# Designing a minibinder for ribose-5-phosphate isomerase

The target is ribose-5-phosphate isomerase: MNKVNKIFLGSDHNGFELKEKIKTWLTDWECEFEDMGAYKLNPQDDYPDFIKPVAQAVSENPKESRGIVLGFSGQGEAVVANRYRGVRAAVFYGEPQGVSEVGQKRTDKPKNMIVLSREDDDANVLAIAAGFISDNQAKEALKLWLEAPFRGEERHERRIKKIDL

The starting design is a 79-residue minibinder: SEEEEKEKAENEHILKTLREQMVSISKEENVEAALKRFEARKEEIKKFTDDPETLKEMEKIFKEYEKILKEKAKEQAKQ

Every structure and binding outcome here comes from prediction, and none has been measured.

## E20R

In the starting design, our first reference, E20 on the binder's first helix forms a salt bridge with target K23. The predicted call on E20R is that it sharply reduces binding.

The arginine rests against target F33, and binder I14 loses touch with target Y39. Replacing the lysine's acidic partner with another positive charge is a likely cause. E20 stays.

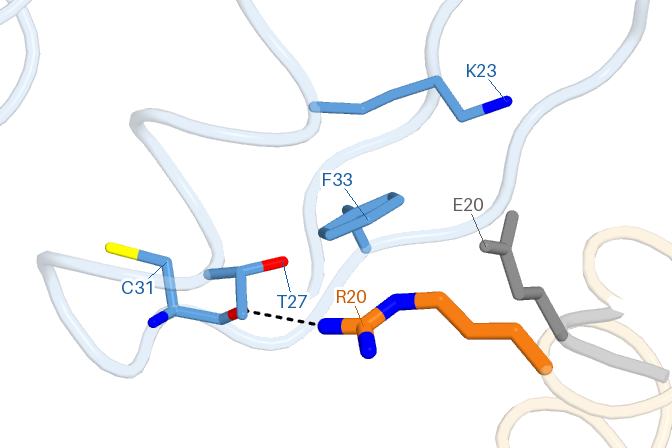
E20R near target K23 and F33, with the old side chain in gray, the new one in orange and target residues in blue. Each close-up shows one of several predicted models, with close polar atoms joined by dashes; the discussion ignores those that don't recur across predictions.

## R41I

R41, on the binder's second helix, only brushes target E34, M36, Y39 and P53. With R41I, the modelled interaction is badly undermined.

The mutant has no reliable docked position. Such light contacts hardly explain the loss, though a short, branched hydrocarbon cannot offer arginine's reach or its charge near target E34. The reference is unchanged.

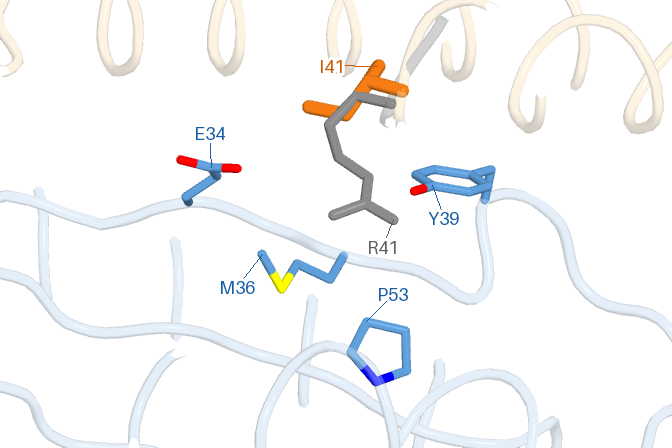
R41I laid onto the reference pose, beside target E34, M36, Y39 and P53.

## E44M

Binder E44, also on the second helix, packs against target Y39. In the predictions, E44M falls far short of the reference.

Methionine leans on target F50 instead, while binder S24 trades its hydrogen bond to target E34 for one to the F33 backbone. The site may prefer a polar tip despite its aromatic surroundings. The substitution is dropped.

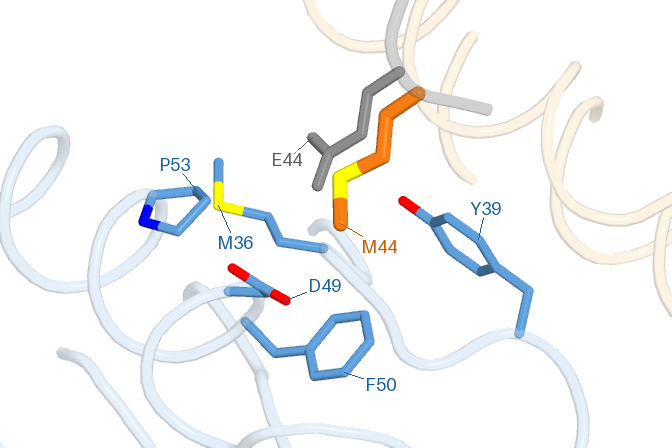
E44M among target M36, Y39, F50 and P53.

## E20D

This mutant shortens binder E20, the salt-bridge partner of target K23, by one carbon. Introducing E20D is expected to lower binding.

Aspartate keeps the charge but makes no lasting contact with the target, probably because it cannot reach the lysine. The cost is smaller than with arginine, but glutamate remains.

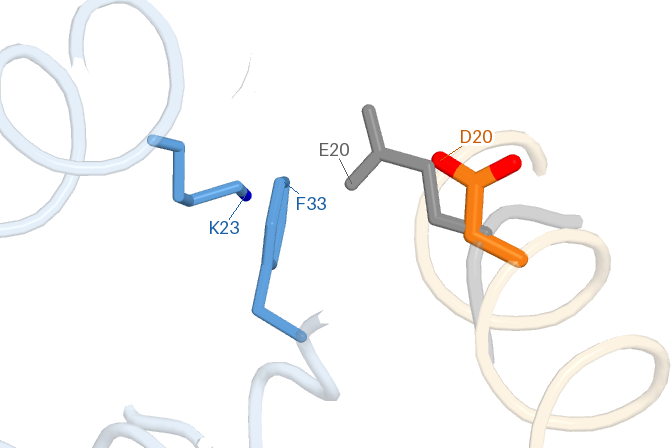
E20D with target K23 and F33.

## S24L

S24, on the binder's first helix, hydrogen bonds to target K6 and E34 and packs against the latter. For S24L, the prediction is much weaker binding.

No convincing complex emerges. Leucine removes the hydroxyl and adds bulk where the helix lies close to the target's strands, and either change could be responsible. Serine is retained.

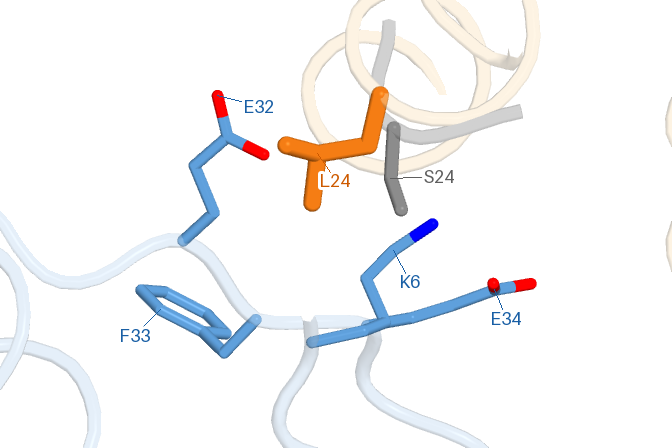
S24L beside target K6, E32, F33 and E34.

## E44Q

Next, binder E44, lying against target Y39, exchanges its acid for an amide. The computed interaction is reinforced by E44Q.

Glutamine hydrogen bonds to target Y39 and the M36 backbone, and packs on Y39 and P53. An amide can donate hydrogen bonds, which neither charged glutamate nor methionine can, and that plausibly outweighs the contacts lost at binder S24 and F48. This mutant becomes the reference.

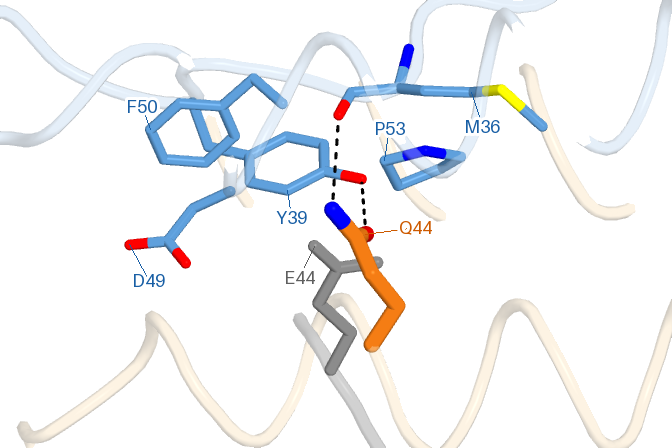
E44Q with target M36, Y39, F50 and P53.

## T17S

T17, on the binder's first helix, packs against target D35 and Y39. Set against the reference, T17S is predicted to do far worse.

The model cannot place this mutant with confidence. Serine keeps the hydroxyl and lacks only a methyl group, which suggests that the methyl supplies important packing or helps orient the side chain. T17 stays.

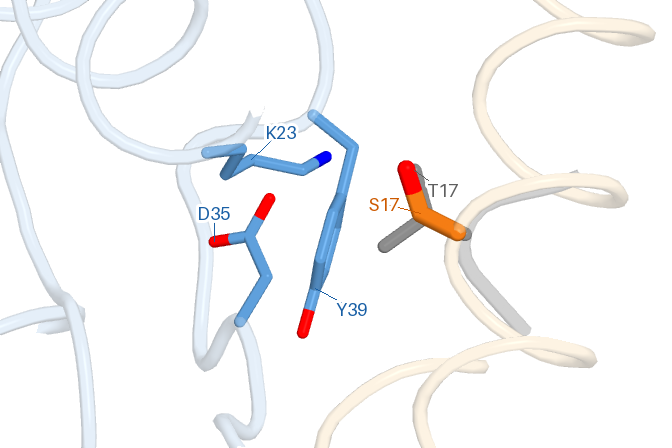
T17S near target K23, D35 and Y39.

## H13K+I25Q+R41K

Binder H13 hydrogen bonds to target E20, and binder I25 grazes target E34. Binder R41 now packs on target E34 and M36 and forms a salt bridge with E34. Introducing H13K+I25Q+R41K lowers predicted binding steeply.

Locally, things look reasonable: K13 pairs with target E20, Q25 packs on target E34, and K41 preserves the arginine's contacts. But the binder shifts, and its T17 comes away from target D35. No single substitution can be blamed, and none is kept.

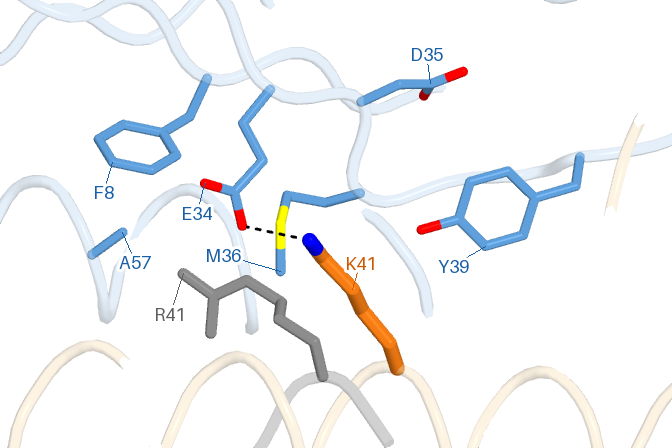
R41K, one of the three substitutions, near target E34, M36 and Y39.

## Q21L

Q21, on the binder's first helix, packs on target E34 and hydrogen bonds to Y39 and the D35 backbone. The call for Q21L is enhanced binding in the model.

Leucine gives up both hydrogen bonds and keeps the packing. Meanwhile, binder T17 gains a hydrogen bond to target K23 and binder R37 settles against target F8, although binder E20 loses its salt bridge. A nonpolar side chain may simply be easier to bury here. The reference now carries Q21L+E44Q.

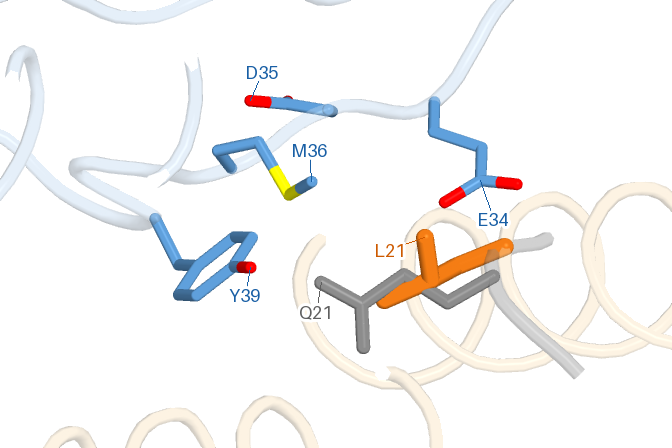
Q21L with target E34, D35, M36 and Y39.

## E10Q+F48Q+E75K

Binder E10 skims target K40, and E75 on the third helix has no regular target partner. Binder F48 packs against target A38, Y39, K40 and F50, with a backbone hydrogen bond to K40. Under E10Q+F48Q+E75K, the predicted interaction is severely weakened.

Q10 and Q48 hydrogen bond to the target backbone at L41 and Y39 respectively, while K75 stays clear. Q48, however, packs only on Y39. Losing the ring's broad coverage is a plausible cause, though this mutant does not isolate it. All three are set aside.

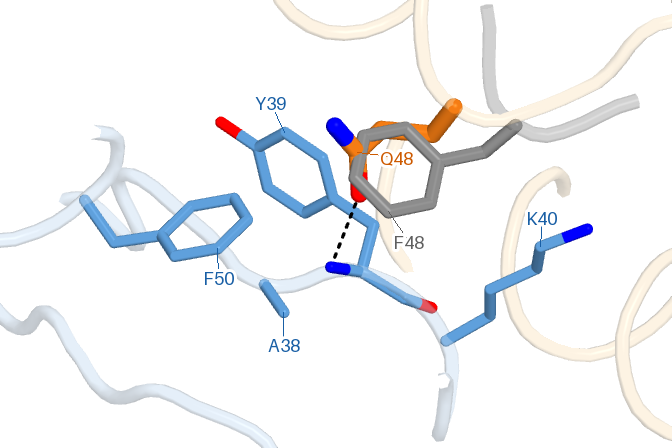
F48Q, one of the three substitutions, with target A38, Y39, K40 and F50.

## R37L

R37, on the binder's second helix, packs on target F8 and E34 and forms a salt bridge with E34, while sitting near the positive K6. R37L ranks far below the reference in predicted binding.

No dependable binding arrangement is found. Arginine's reach and salt bridge seem to be worth more than any relief from the neighboring like charge. R37 remains.

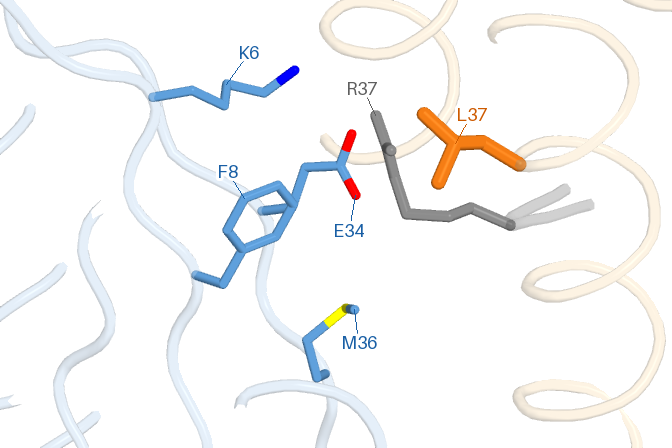
R37L beside target K6, F8 and E34.

## L21A+R37A+F48L

Three binder side chains shrink together: L21, which packs on target E34; R37, which contacts target F8 and E34; and F48, which covers target A38 through K40 and F50. Introducing L21A+R37A+F48L is expected to cut binding drastically.

Again the model settles on no trustworthy complex. Trimming several contact points probably leaves too little to locate the binder, but their shares cannot be separated. The reference stands.

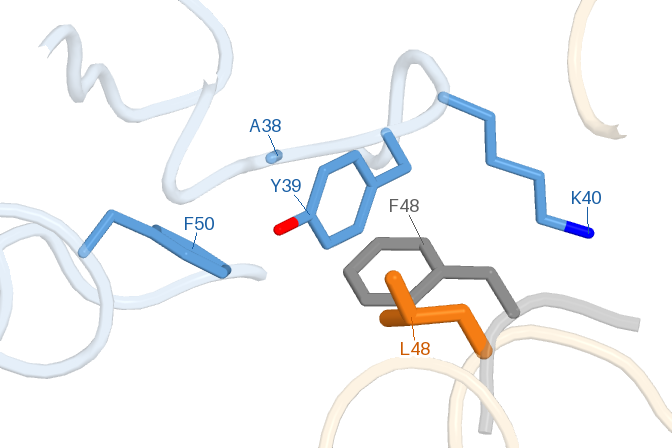
F48L from the triple mutant, laid onto the reference pose near target A38, Y39, K40 and F50.

## E28R

E28, in the loop after the binder's first helix, makes only glancing contact with target K6. The computed verdict on E28R is a large drop in binding.

Arginine packs on target F8 and pairs with E34, but it also brings positive charge close to K6. Binder S24 loses its backbone hydrogen bond to that lysine, and binder T17 loses its bond to target K23. With binder R37 already serving this patch, another arginine may be too many. E28 is kept.

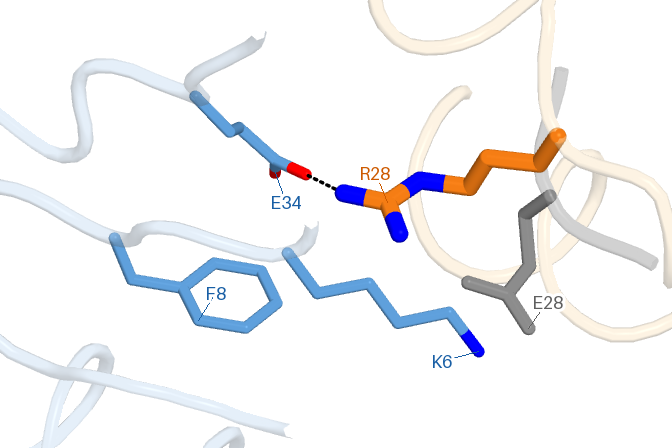
E28R with target K6, F8 and E34.

## I25G

In the current reference, I25 on the binder's first helix packs against target E34. I25G leaves the modelled interaction weaker.

Glycine has no persistent target contact, and neighboring S24 loses hydrogen bonds to target K6 and F33. Lost packing and a more flexible helix could both contribute. Isoleucine stays.

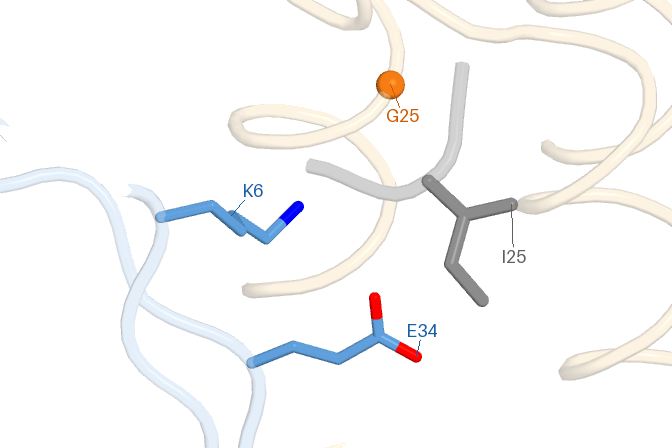
I25G near target K6 and E34.

## Q44Y

Binder Q44 sits more loosely in this reference, just brushing target M36, Y39, D49 and F50. Q44Y is predicted to trail the reference by a wide margin.

Tyrosine packs on target Y39 and hydrogen bonds to the D49 backbone, but binder T17, S24 and R37 each lose a contact. The large ring may be accommodated at the expense of the overall fit. Glutamine is retained.

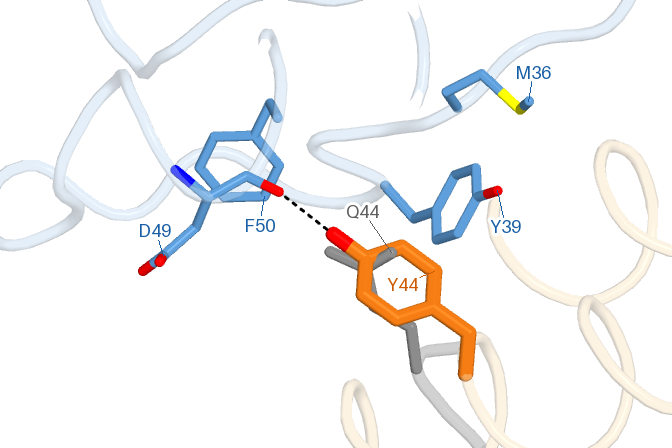
Q44Y among target M36, Y39, D49 and F50.

## E20Q+L21I+V23K

On the first helix, binder E20 now only grazes target K23, binder L21 packs on target E34, and binder V23 makes no consistent contact. Introducing E20Q+L21I+V23K raises predicted binding.

I21 packs against target D35 and Y39, and binder E28 gains a salt bridge to target K6. Binder Q20 still only grazes the target, and binder K23 does not engage it. Isoleucine's fit is a tempting explanation, but the credit belongs to the set. All three enter the reference.

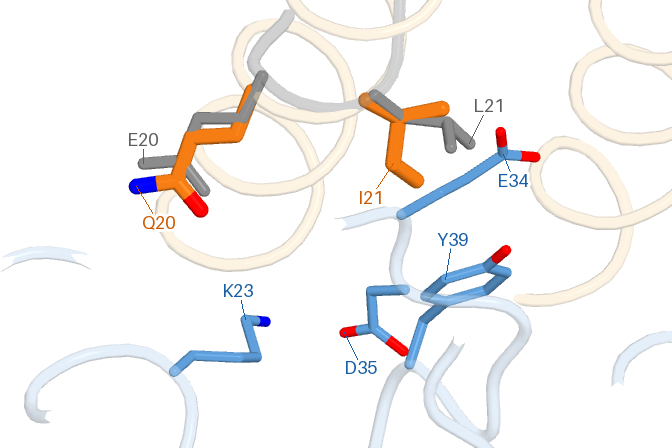
L21I and E20Q with target K23, E34, D35 and Y39.

## F48L

Here F48L comes alone, replacing the binder ring that packs on target A38, Y39 and F50. The predicted effect is strongly reduced binding.

Leucine keeps the Y39 contact and the backbone hydrogen bond to target K40, but misses A38 and F50. Binder I14 and I21 lose packing too. Hydrophobicity alone seems insufficient without the ring's size and shape, so F48 stays.

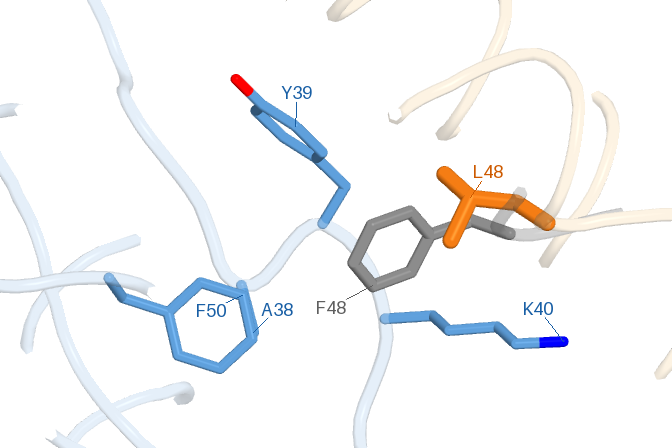
F48L beside target A38, Y39, K40 and F50.

## K42L

K42, on the binder's second helix, has no stable contact with the target. With K42L, the computed interaction is undermined.

Leucine makes no such contact either, yet binder R37 loses packing on target F8, R41 loses packing on E34, and Q44 loses its hydrogen bond to Y39. The effect is presumably indirect, and the contacts do not reveal its cause. K42 is kept.

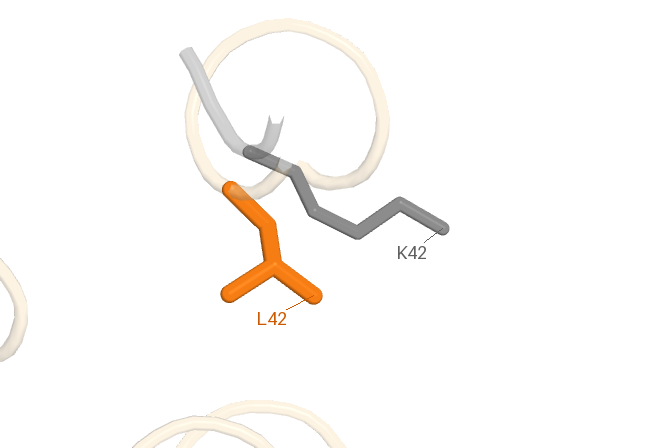
K42L, with no target residue close enough to be drawn.

## What this target wants from a binder

The best design carries E20Q+Q21I+V23K+E44Q and is predicted to bind far better than the start, with a confidently modelled interface.

Its sequence is: SEEEEKEKAENEHILKTLRQIMKSISKEENVEAALKRFEARKEQIKKFTDDPETLKEMEKIFKEYEKILKEKAKEQAKQ

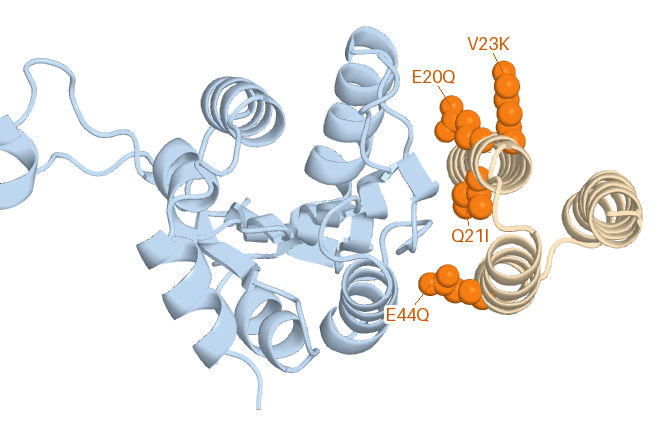
The final complex, with the target in pale blue, the binder in pale orange and side chains that differ from the start as orange spheres.

The predictions favor close packing around target Y39, supplied by binder I14, T17, I21, I45 and F48. They prefer threonine at 17, a branched hydrophobic residue at 21 and phenylalanine at 48, where the ring also reaches target A38 and F50. At 44 they favor glutamine, whose amide can hydrogen bond to target Y39 and the M36 backbone.

Along the target's strands, the models favor a small, polar S24 and the packing of I25 against target E34. Binder R37 and R41 form salt bridges with that glutamate and pack on target F8 and M36 respectively. Binder E28 pairs with target K6. Binder K27 and H13 meet target E32 and E20, though neither was tested alone.

The predictions argue against trimming positions 17, 25 or 48, putting leucine at 24, replacing either interface arginine with a branched hydrocarbon, or using methionine or tyrosine at 44. They also disfavor arginine at 20 or 28, next to the target's lysines, along with aspartate at 20 and leucine at 42. Several of these substitutions gain contacts and still rank lower, so a new contact is best judged alongside what happens across the rest of the interface.